# Mutating a nanobody against a CHC2-type zinc finger protein

The target was a zinc finger CHC2-type domain-containing protein from Planctomycetia.

Target sequence: MIDPDRLRRVRNELPMAVLIAALGRDGPPSKIRDGRFIFLCPHCGEMDAAVNPRNNLGHCFACAKNLNTIDLVMRLGYDFVTAVAVLEGLLERHCSRRPKGGTTLPAR

Starting nanobody, numbered sequentially: EVQLVESGGGLVQPGRSLTLSCAASGFTGDIDAMGWYRQAPGKQRELVAAILDDIIRYADSVKGRFTISRDNAKNSIYLQMNSLRPEDTALYYCAATQDYDGVTYDYWGQGTQVTVSS

Predicted structure:
């Protein structure tokens, strides 16, 4: 059972562009087109998804589908609970302007 | 109950104009994106024009001929179609998206037929 405030925070306070950049090669390809961030739509595979900054929702113009940050992470193969935990870790890093000595990831 | 109702389709000669309308009703809260999509027989459904916030996207095949507009007070969008060509013949769908209680939804109308023929 996940606290609704945790869900609200990971959906709204982690900018979609920041999430996609943090996912790197694991996330969808992205680029800047006419000063606007766009990314490859996970639903249809077209490079035509944009982010509405007012609500942090991705929208694909090609297939007319929305997605939020949790949707995006779950498409990498994580279940819902794990996706929220991944997002919370990324949100903490985003809120910190300077990570403390970086990530403690194992070598591999 | 959420509804998207298209109107304004018909049979027209090449070079003529039509205006499509889509009225959205039954939505709780703000609609995120709205747009027009079309499907011709034997083809995949494709974007015609859509609005997300201040971004307007047109398919390359309609740029300069079609204009999308949105009336947020009425939750309606319109498509002004000028210089119509036979290849614009299709069933035109209105689509809208909304986020409700953290779940994203996409809605589709039943479509309005546009036929461009001599």
């Amino acid at each position: 059972m996940i606290d609704p405030d945790r869900l609200r925070r990971v959906r709204n306070e982690l900018p979609m562009a920041v999430l996609i950049a943090a996912l790197g090669r694991d996330g969808p390809p992205s680029k800047i087109r006419d000063g606007r961030f766009i990314f490859l739509c996970p639903h249809c595979g077209e490079m035509d998804a944009a982010v509405n900054p007012r609500n942090n929702l991705g929208h694909c113009f090609a297939c007319a589908k929305n997605l939020n940050t949790i949707d995006l992470v779950m498409r990498l193969g994580y279940d819902f609970v794990t996706a929220v935990a991944v997002l919370e870790g990324l949100l903490e890093r985003h809120c910190s302007r300077r990570p403390k000595g970086g990530t403690t990831l194992p070598a591999r | 109950e959420v509804q998207l109702v298209e109107s304004g389709g018909g049979l027209v000669q090449p070079g003529r104009s039509l205006t499509l309308s889509c009225a959205a009703s039954g939505f709780t809260g703000d609609i995120d994106a709205m747009g027009w999509y079309r499907q011709a027989p034997g083809k995949q459904r494709e974007l015609v024009a859509a609005i997300l916030d201040d971004i307007i996207r047109y398919a390359d095949s309609v740029k300069g001929r079609f204009t999308i507009s949105r009336d947020n007070a009425k939750n309606s969008i319109y498509l002004q179609m000028n210089s119509l060509r036979p290849e614009d013949t299709a069933l035109y769908y209105c689509a809208a998206t909304q986020d409700y209680d953290g779940v994203t939804y996409d809605y589709w109308g039943q479509g309005t037929q546009v036929t461009v023929s001599s």

All structures and effects on binding were computed rather than measured.

## 1. L52T and R57I

The starting nanobody was the first template. In its CDR2, L52 lay against target N52, H59 and F61, while R57 touched target F61 and paired with D48, close to the like-charged R33. According to the structural model, L52T with R57I greatly decreased binding. No reliable pose emerged, so lost packing and a lost salt bridge were only possible explanations.

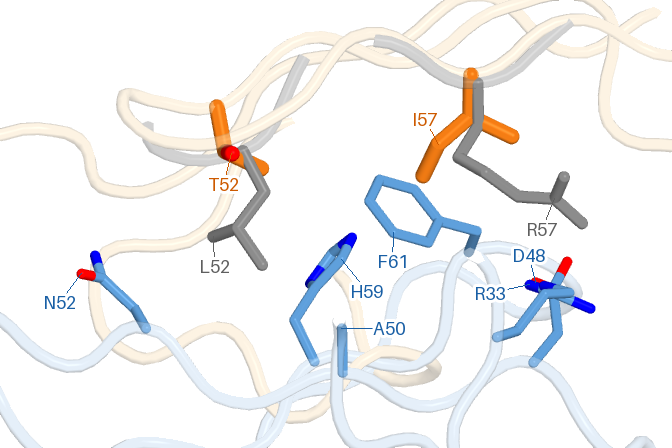
L52T and R57I overlaid on the template pose, with old side chains gray, new ones orange and target residues, including D48, H59 and F61, blue. Dashes in these pictures mark polar contacts in a single prediction; the discussion ignores those that don't recur across predictions.

## 2. D32G and L52F

D32G removed the CDR1 side chain that hydrogen-bonded to target N55 and N66, and L52F enlarged the leucine facing target H59 and F61. The predicted outcome was a loss of binding. F52 added target V51 to the leucine's contacts, but G32 held no stable contact. Either mutation could have been responsible.

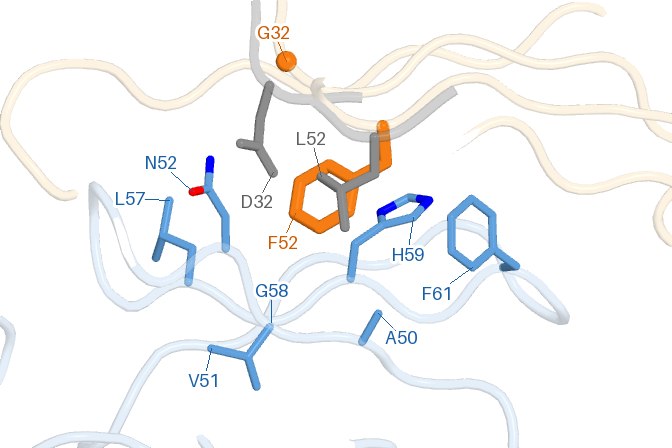
D32G and L52F, with target V51, N52, H59 and F61.

## 3. A50W

This design put tryptophan at CDR2 A50, whose methyl group rested on target F61. Binding dropped sharply in the model. The nanobody could not be placed with confidence, perhaps because an indole did not fit the space available to alanine.

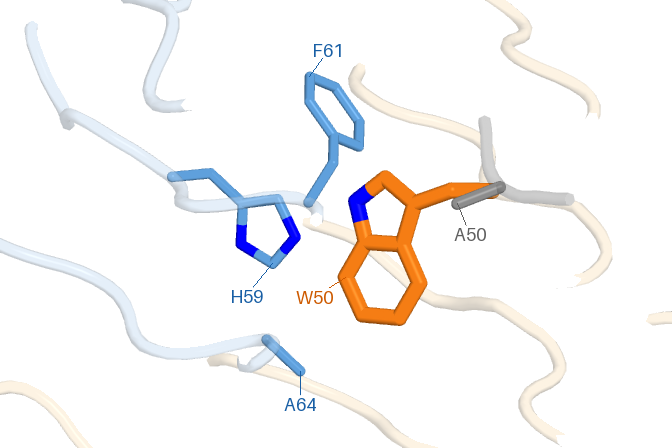
A50W beside target H59, F61 and A64.

## 4. L52F and T97S

L52F, at the contact with target H59 and F61, was paired with T97S in CDR3, where threonine hydrogen-bonded to target N66. Modeling suggested that the binder lost much of its affinity.

F52 reached target L57, and S97 bonded to the target A64 backbone instead of N66. Binder D32, D54 and G102 lost their polar links to target N66, R36 and N68, respectively. Such scattered losses suggested that the whole interface had shifted.

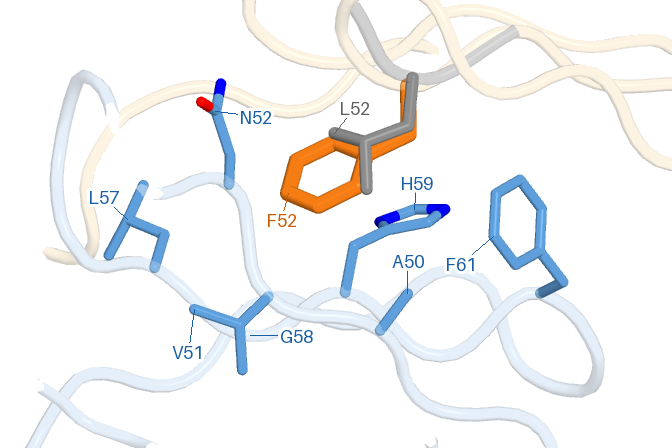
L52F among target N52, L57, H59 and F61.

## 5. D54G and T104R

CDR2 D54 formed a salt bridge with target R36, and CDR3 T104 leaned on target N66 and L67. Against the template, D54G with T104R likely lost on binding by a wide margin. There was no trustworthy pose to interpret, although glycine could not have kept the salt bridge and arginine may have been too long for its site.

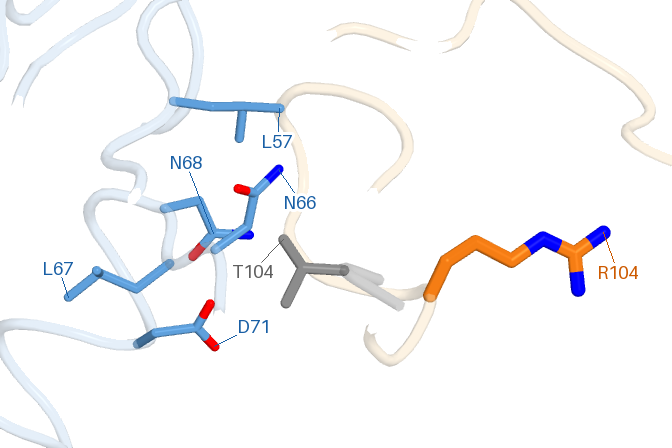
T104R superimposed on the template pose near target N66, L67 and D71.

## 6. T97A and T104N

Two CDR3 threonines changed: T97, hydrogen-bonded to target N66, and T104, which touched target N66 and L67. The structural model indicated that the pair increased binding, and this design became the template.

A97 only grazed target H59, A64 and N66. N104 stayed against target N66 and gained a hydrogen bond to D71. An amide is a good donor to a carboxylate, so this bond may have outweighed the one surrendered, but neither mutation was tested alone.

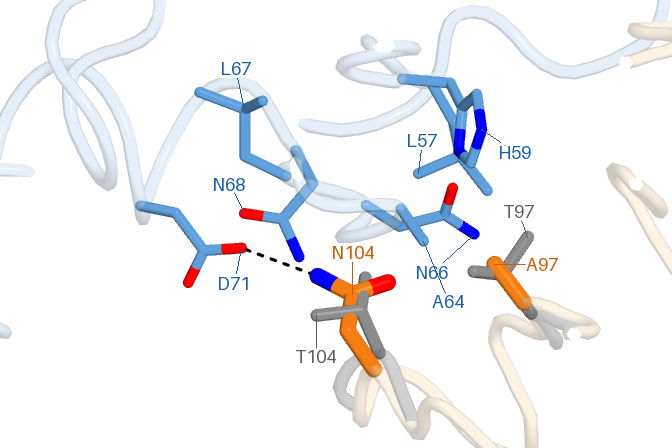
T97A and T104N, with target H59, A64, N66 and D71.

## 7. L52F

L52F was now made alone, replacing the leucine that met target N52, H59 and F61. The computed result was a large loss of binding. No dependable pose was found; possibly the surrounding loop, as it stood, could not accommodate the rigid ring.

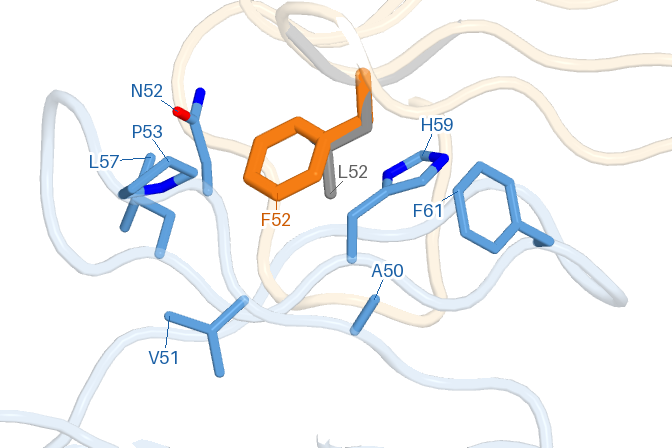
L52F laid onto the template pose beside target N52, H59 and F61.

## 8. D32Y and N104T

D32Y replaced the aspartate bonded to target N55 and N66, while N104T reverted the asparagine bonded to target D71. Binding fell, according to the model.

Y32 lay against target N55 and L57 and kept a hydrogen bond to N66. T104 touched target L57 and N66 but made no bond to D71. That loss was a plausible cause, though the tyrosine could have contributed.

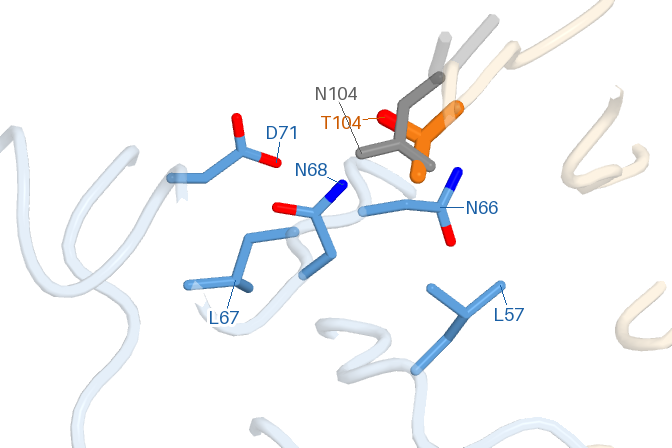
N104T near target L57, N66 and D71.

## 9. D106E

CDR3 D106 had originally formed a salt bridge with target K65, but in the current template it only brushed A64 and K65. Modeling suggested that, upon D106E, the binder gained affinity, and the mutation was carried forward.

E106 packed against target K65, and binder D53 picked up contact with target N52. The extra methylene probably helped the acid reach the lysine, although no salt bridge appeared.

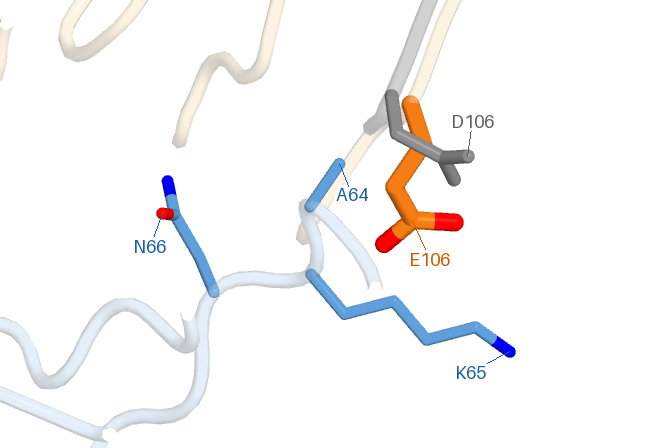
D106E alongside target A64, K65 and N66.

## 10. R57E

R57E reversed the charge of the CDR2 arginine that touched target R33 and F61 and paired with D48. Compared with the template, it likely lost heavily on binding. No convincing pose remained. Glutamate might have suited target R33, but facing D48 with another acid presumably cost more.

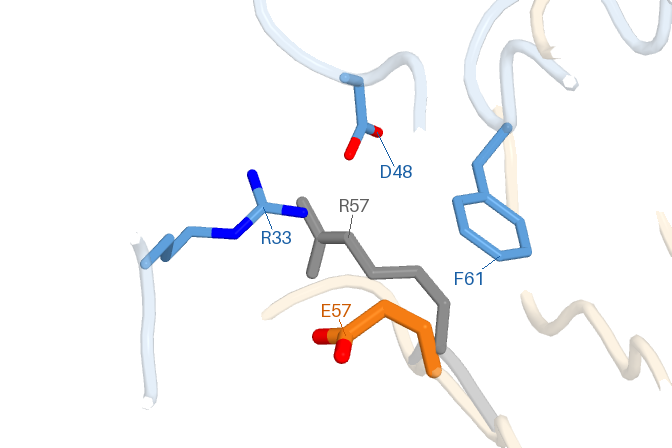
R57E overlaid on the template pose with target R33, D48 and F61.

## 11. L52F

The leucine against target N52, H59 and F61 was again changed to phenylalanine, now with E106 present. According to the structural model, binding decreased steeply.

The ring added target V51, L57 and G58, and framework L47 reached target F61. In CDR3, however, D99 left target L57 and G102 lost its backbone hydrogen bond to target N68. Broader packing at CDR2 seemed to come at the expense of CDR3.

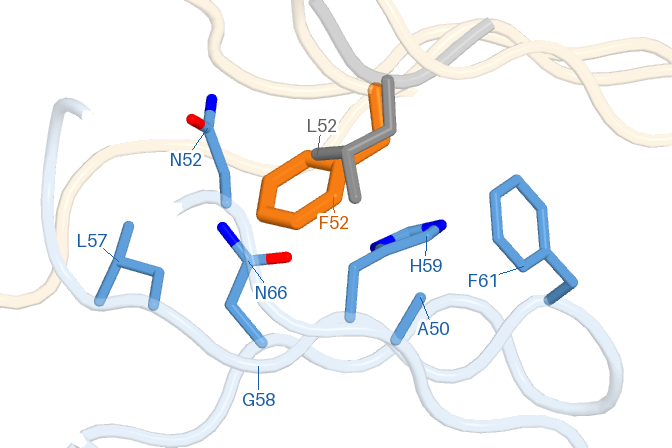
L52F with target N52, L57, G58, H59 and F61.

## 12. L52I and N104F

L52I moved the branch point of the side chain touching target N52, H59 and F61. N104F replaced an amide bonded to target D71 and the N66 backbone. The expected outcome was weaker binding.

I52 kept only target H59 and F61. F104 spread over target L57, N66, L67 and N68 without either hydrogen bond. Binder D53 and G102 also lost their links to target N52 and N68, respectively. Added nonpolar surface apparently did not compensate.

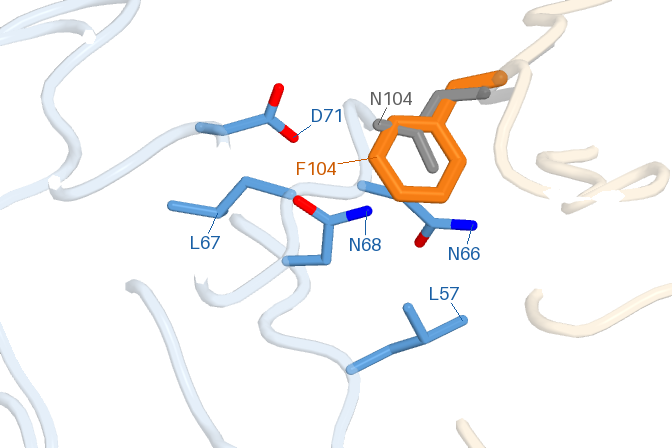
N104F among target L57, N66, L67, N68 and D71.

## 13. D32P

Proline was tried at CDR1 D32, which in this template hydrogen-bonded only to target N55. Modeled binding held about steady, and the template was kept. P32 made glancing contact with target N52 and N55, and binder D53 lost its packing against N52. The aspartate's bond therefore seemed to contribute little here.

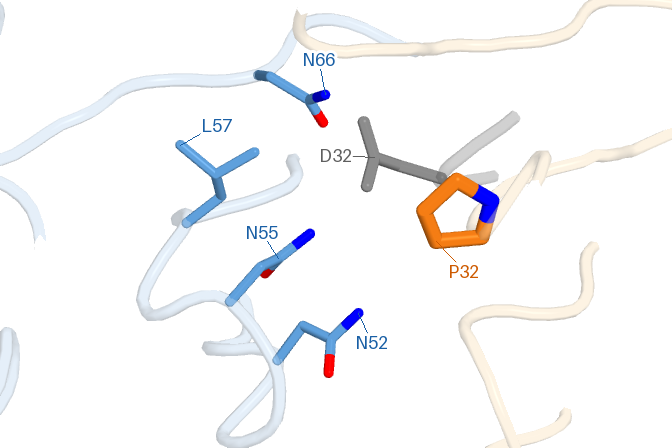
D32P near target N52, N55 and N66.

## 14. L52V and D53Q

L52V shortened the side chain on target H59 and F61. D53Q neutralized its neighbor, which touched target N52 and formed a salt bridge with R54. Modeling pointed to a severe loss of affinity. Without a credible pose, the effects of reduced packing and an altered position 53 could not be separated.

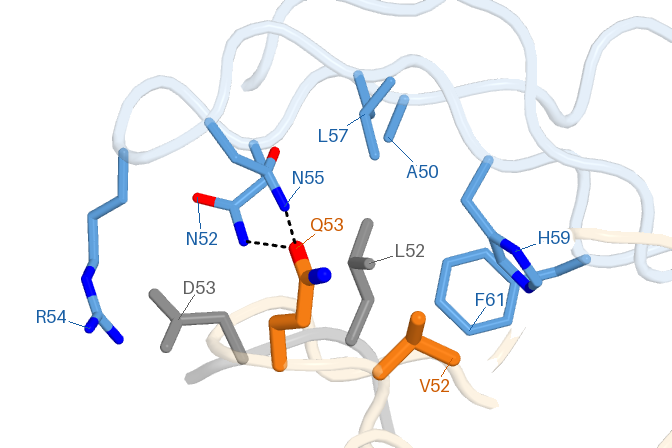
L52V and D53Q placed on the template pose, with target N52, R54, H59 and F61.

## 15. L52F and D53G

The same CDR2 pair, L52 on target N52, H59 and F61 and D53 paired with target R54, became phenylalanine and glycine. Against the template, this design likely won on binding, and it took the template's place.

F52 touched the same target residues as in design 11, while G53 gave up the salt bridge and scarcely met target N52. This time CDR3 kept its contacts, binder D99 gained a hydrogen bond to target N68, and binder D32 reached target L57.

Only D53G distinguished the two designs, so glycine probably gave the loop freedom to seat the ring without disturbing CDR3. Whether it would have helped beside leucine was not tested.

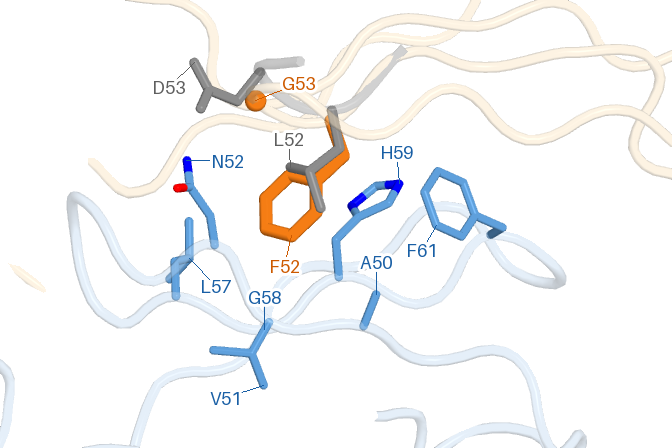
L52F and D53G with target V51, N52, L57, G58, H59 and F61.

## 16. D99E

D99E lengthened the CDR3 acid that rested on target L57 and hydrogen-bonded to N68. The prediction was no real change in binding, so D99 stayed. E99 kept the packing but lost the bond, suggesting that this bond was not essential.

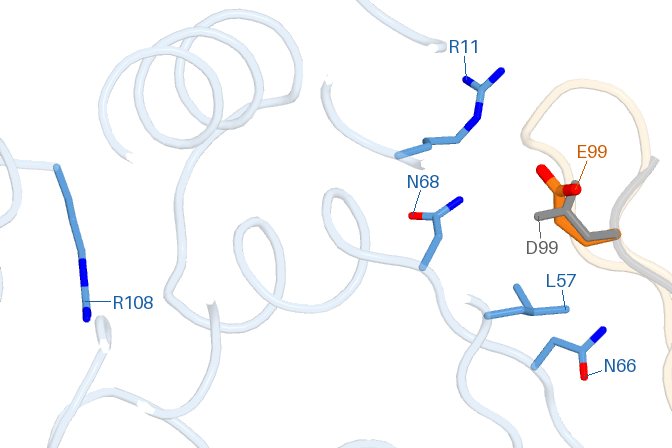
D99E beside target L57, N66 and N68.

## 17. N104Y

Tyrosine replaced CDR3 N104, still bonded to target D71 and the N66 backbone. In the structural model, N104Y decreased binding. Y104 merely packed against target N66, and binder D99 and G102 both lost their bonds to target N68. As with phenylalanine, a bulky ring appeared to disrupt this polar network.

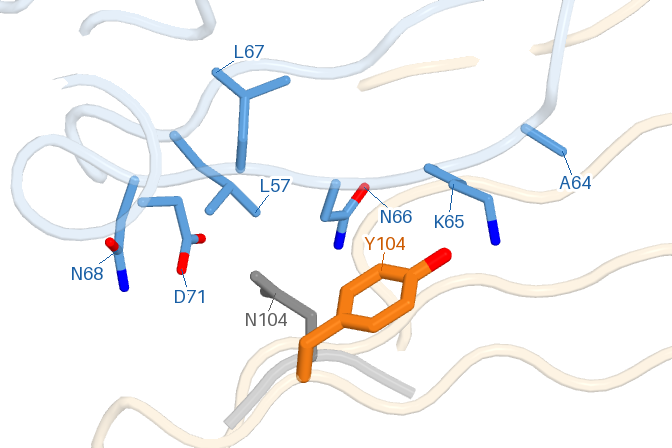
N104Y near target N66, N68 and D71.

## What the target wants from a binder

Design 15 was the best overall. It carried L52F, D53G, T97A, T104N and D106E, had a confidently modeled interface, and was predicted to bind far better than the start.

Final sequence: EVQLVESGGGLVQPGRSLTLSCAASGFTGDIDAMGWYRQAPGKQRELVAAIFGDIIRYADSVKGRFTISRDNAKNSIYLQMNSLRPEDTALYYCAAAQDYDGVNYEYWGQGTQVTVSS

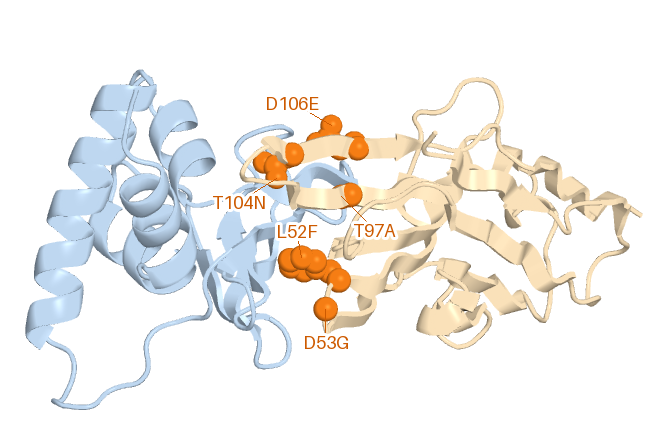
The final complex, with the target pale blue, the binder pale orange and mutated side chains as orange spheres.

The predictions favored close hydrophobic packing around target H59 and F61, supplied by binder A33, Y37, I55, a small A50, and F52. Phenylalanine at 52 was favored only with glycine at 53; otherwise, designs retaining leucine fared better. Binder R57 was best left as an arginine facing target D48.

In CDR3, they favored a compact amide at 104, introduced together with A97, that bonded to target D71 and the N66 backbone. They also preferred the longer acid E106 against target K65, and every template kept the G102 backbone bond to target N68. Binder positions 32 and 99 tolerated proline and glutamate, respectively.

The predictions argued against bulk at binder position 50, an acid at 57 and aromatic rings at 104, and more broadly against extra packing that displaced CDR3's hydrogen bonds.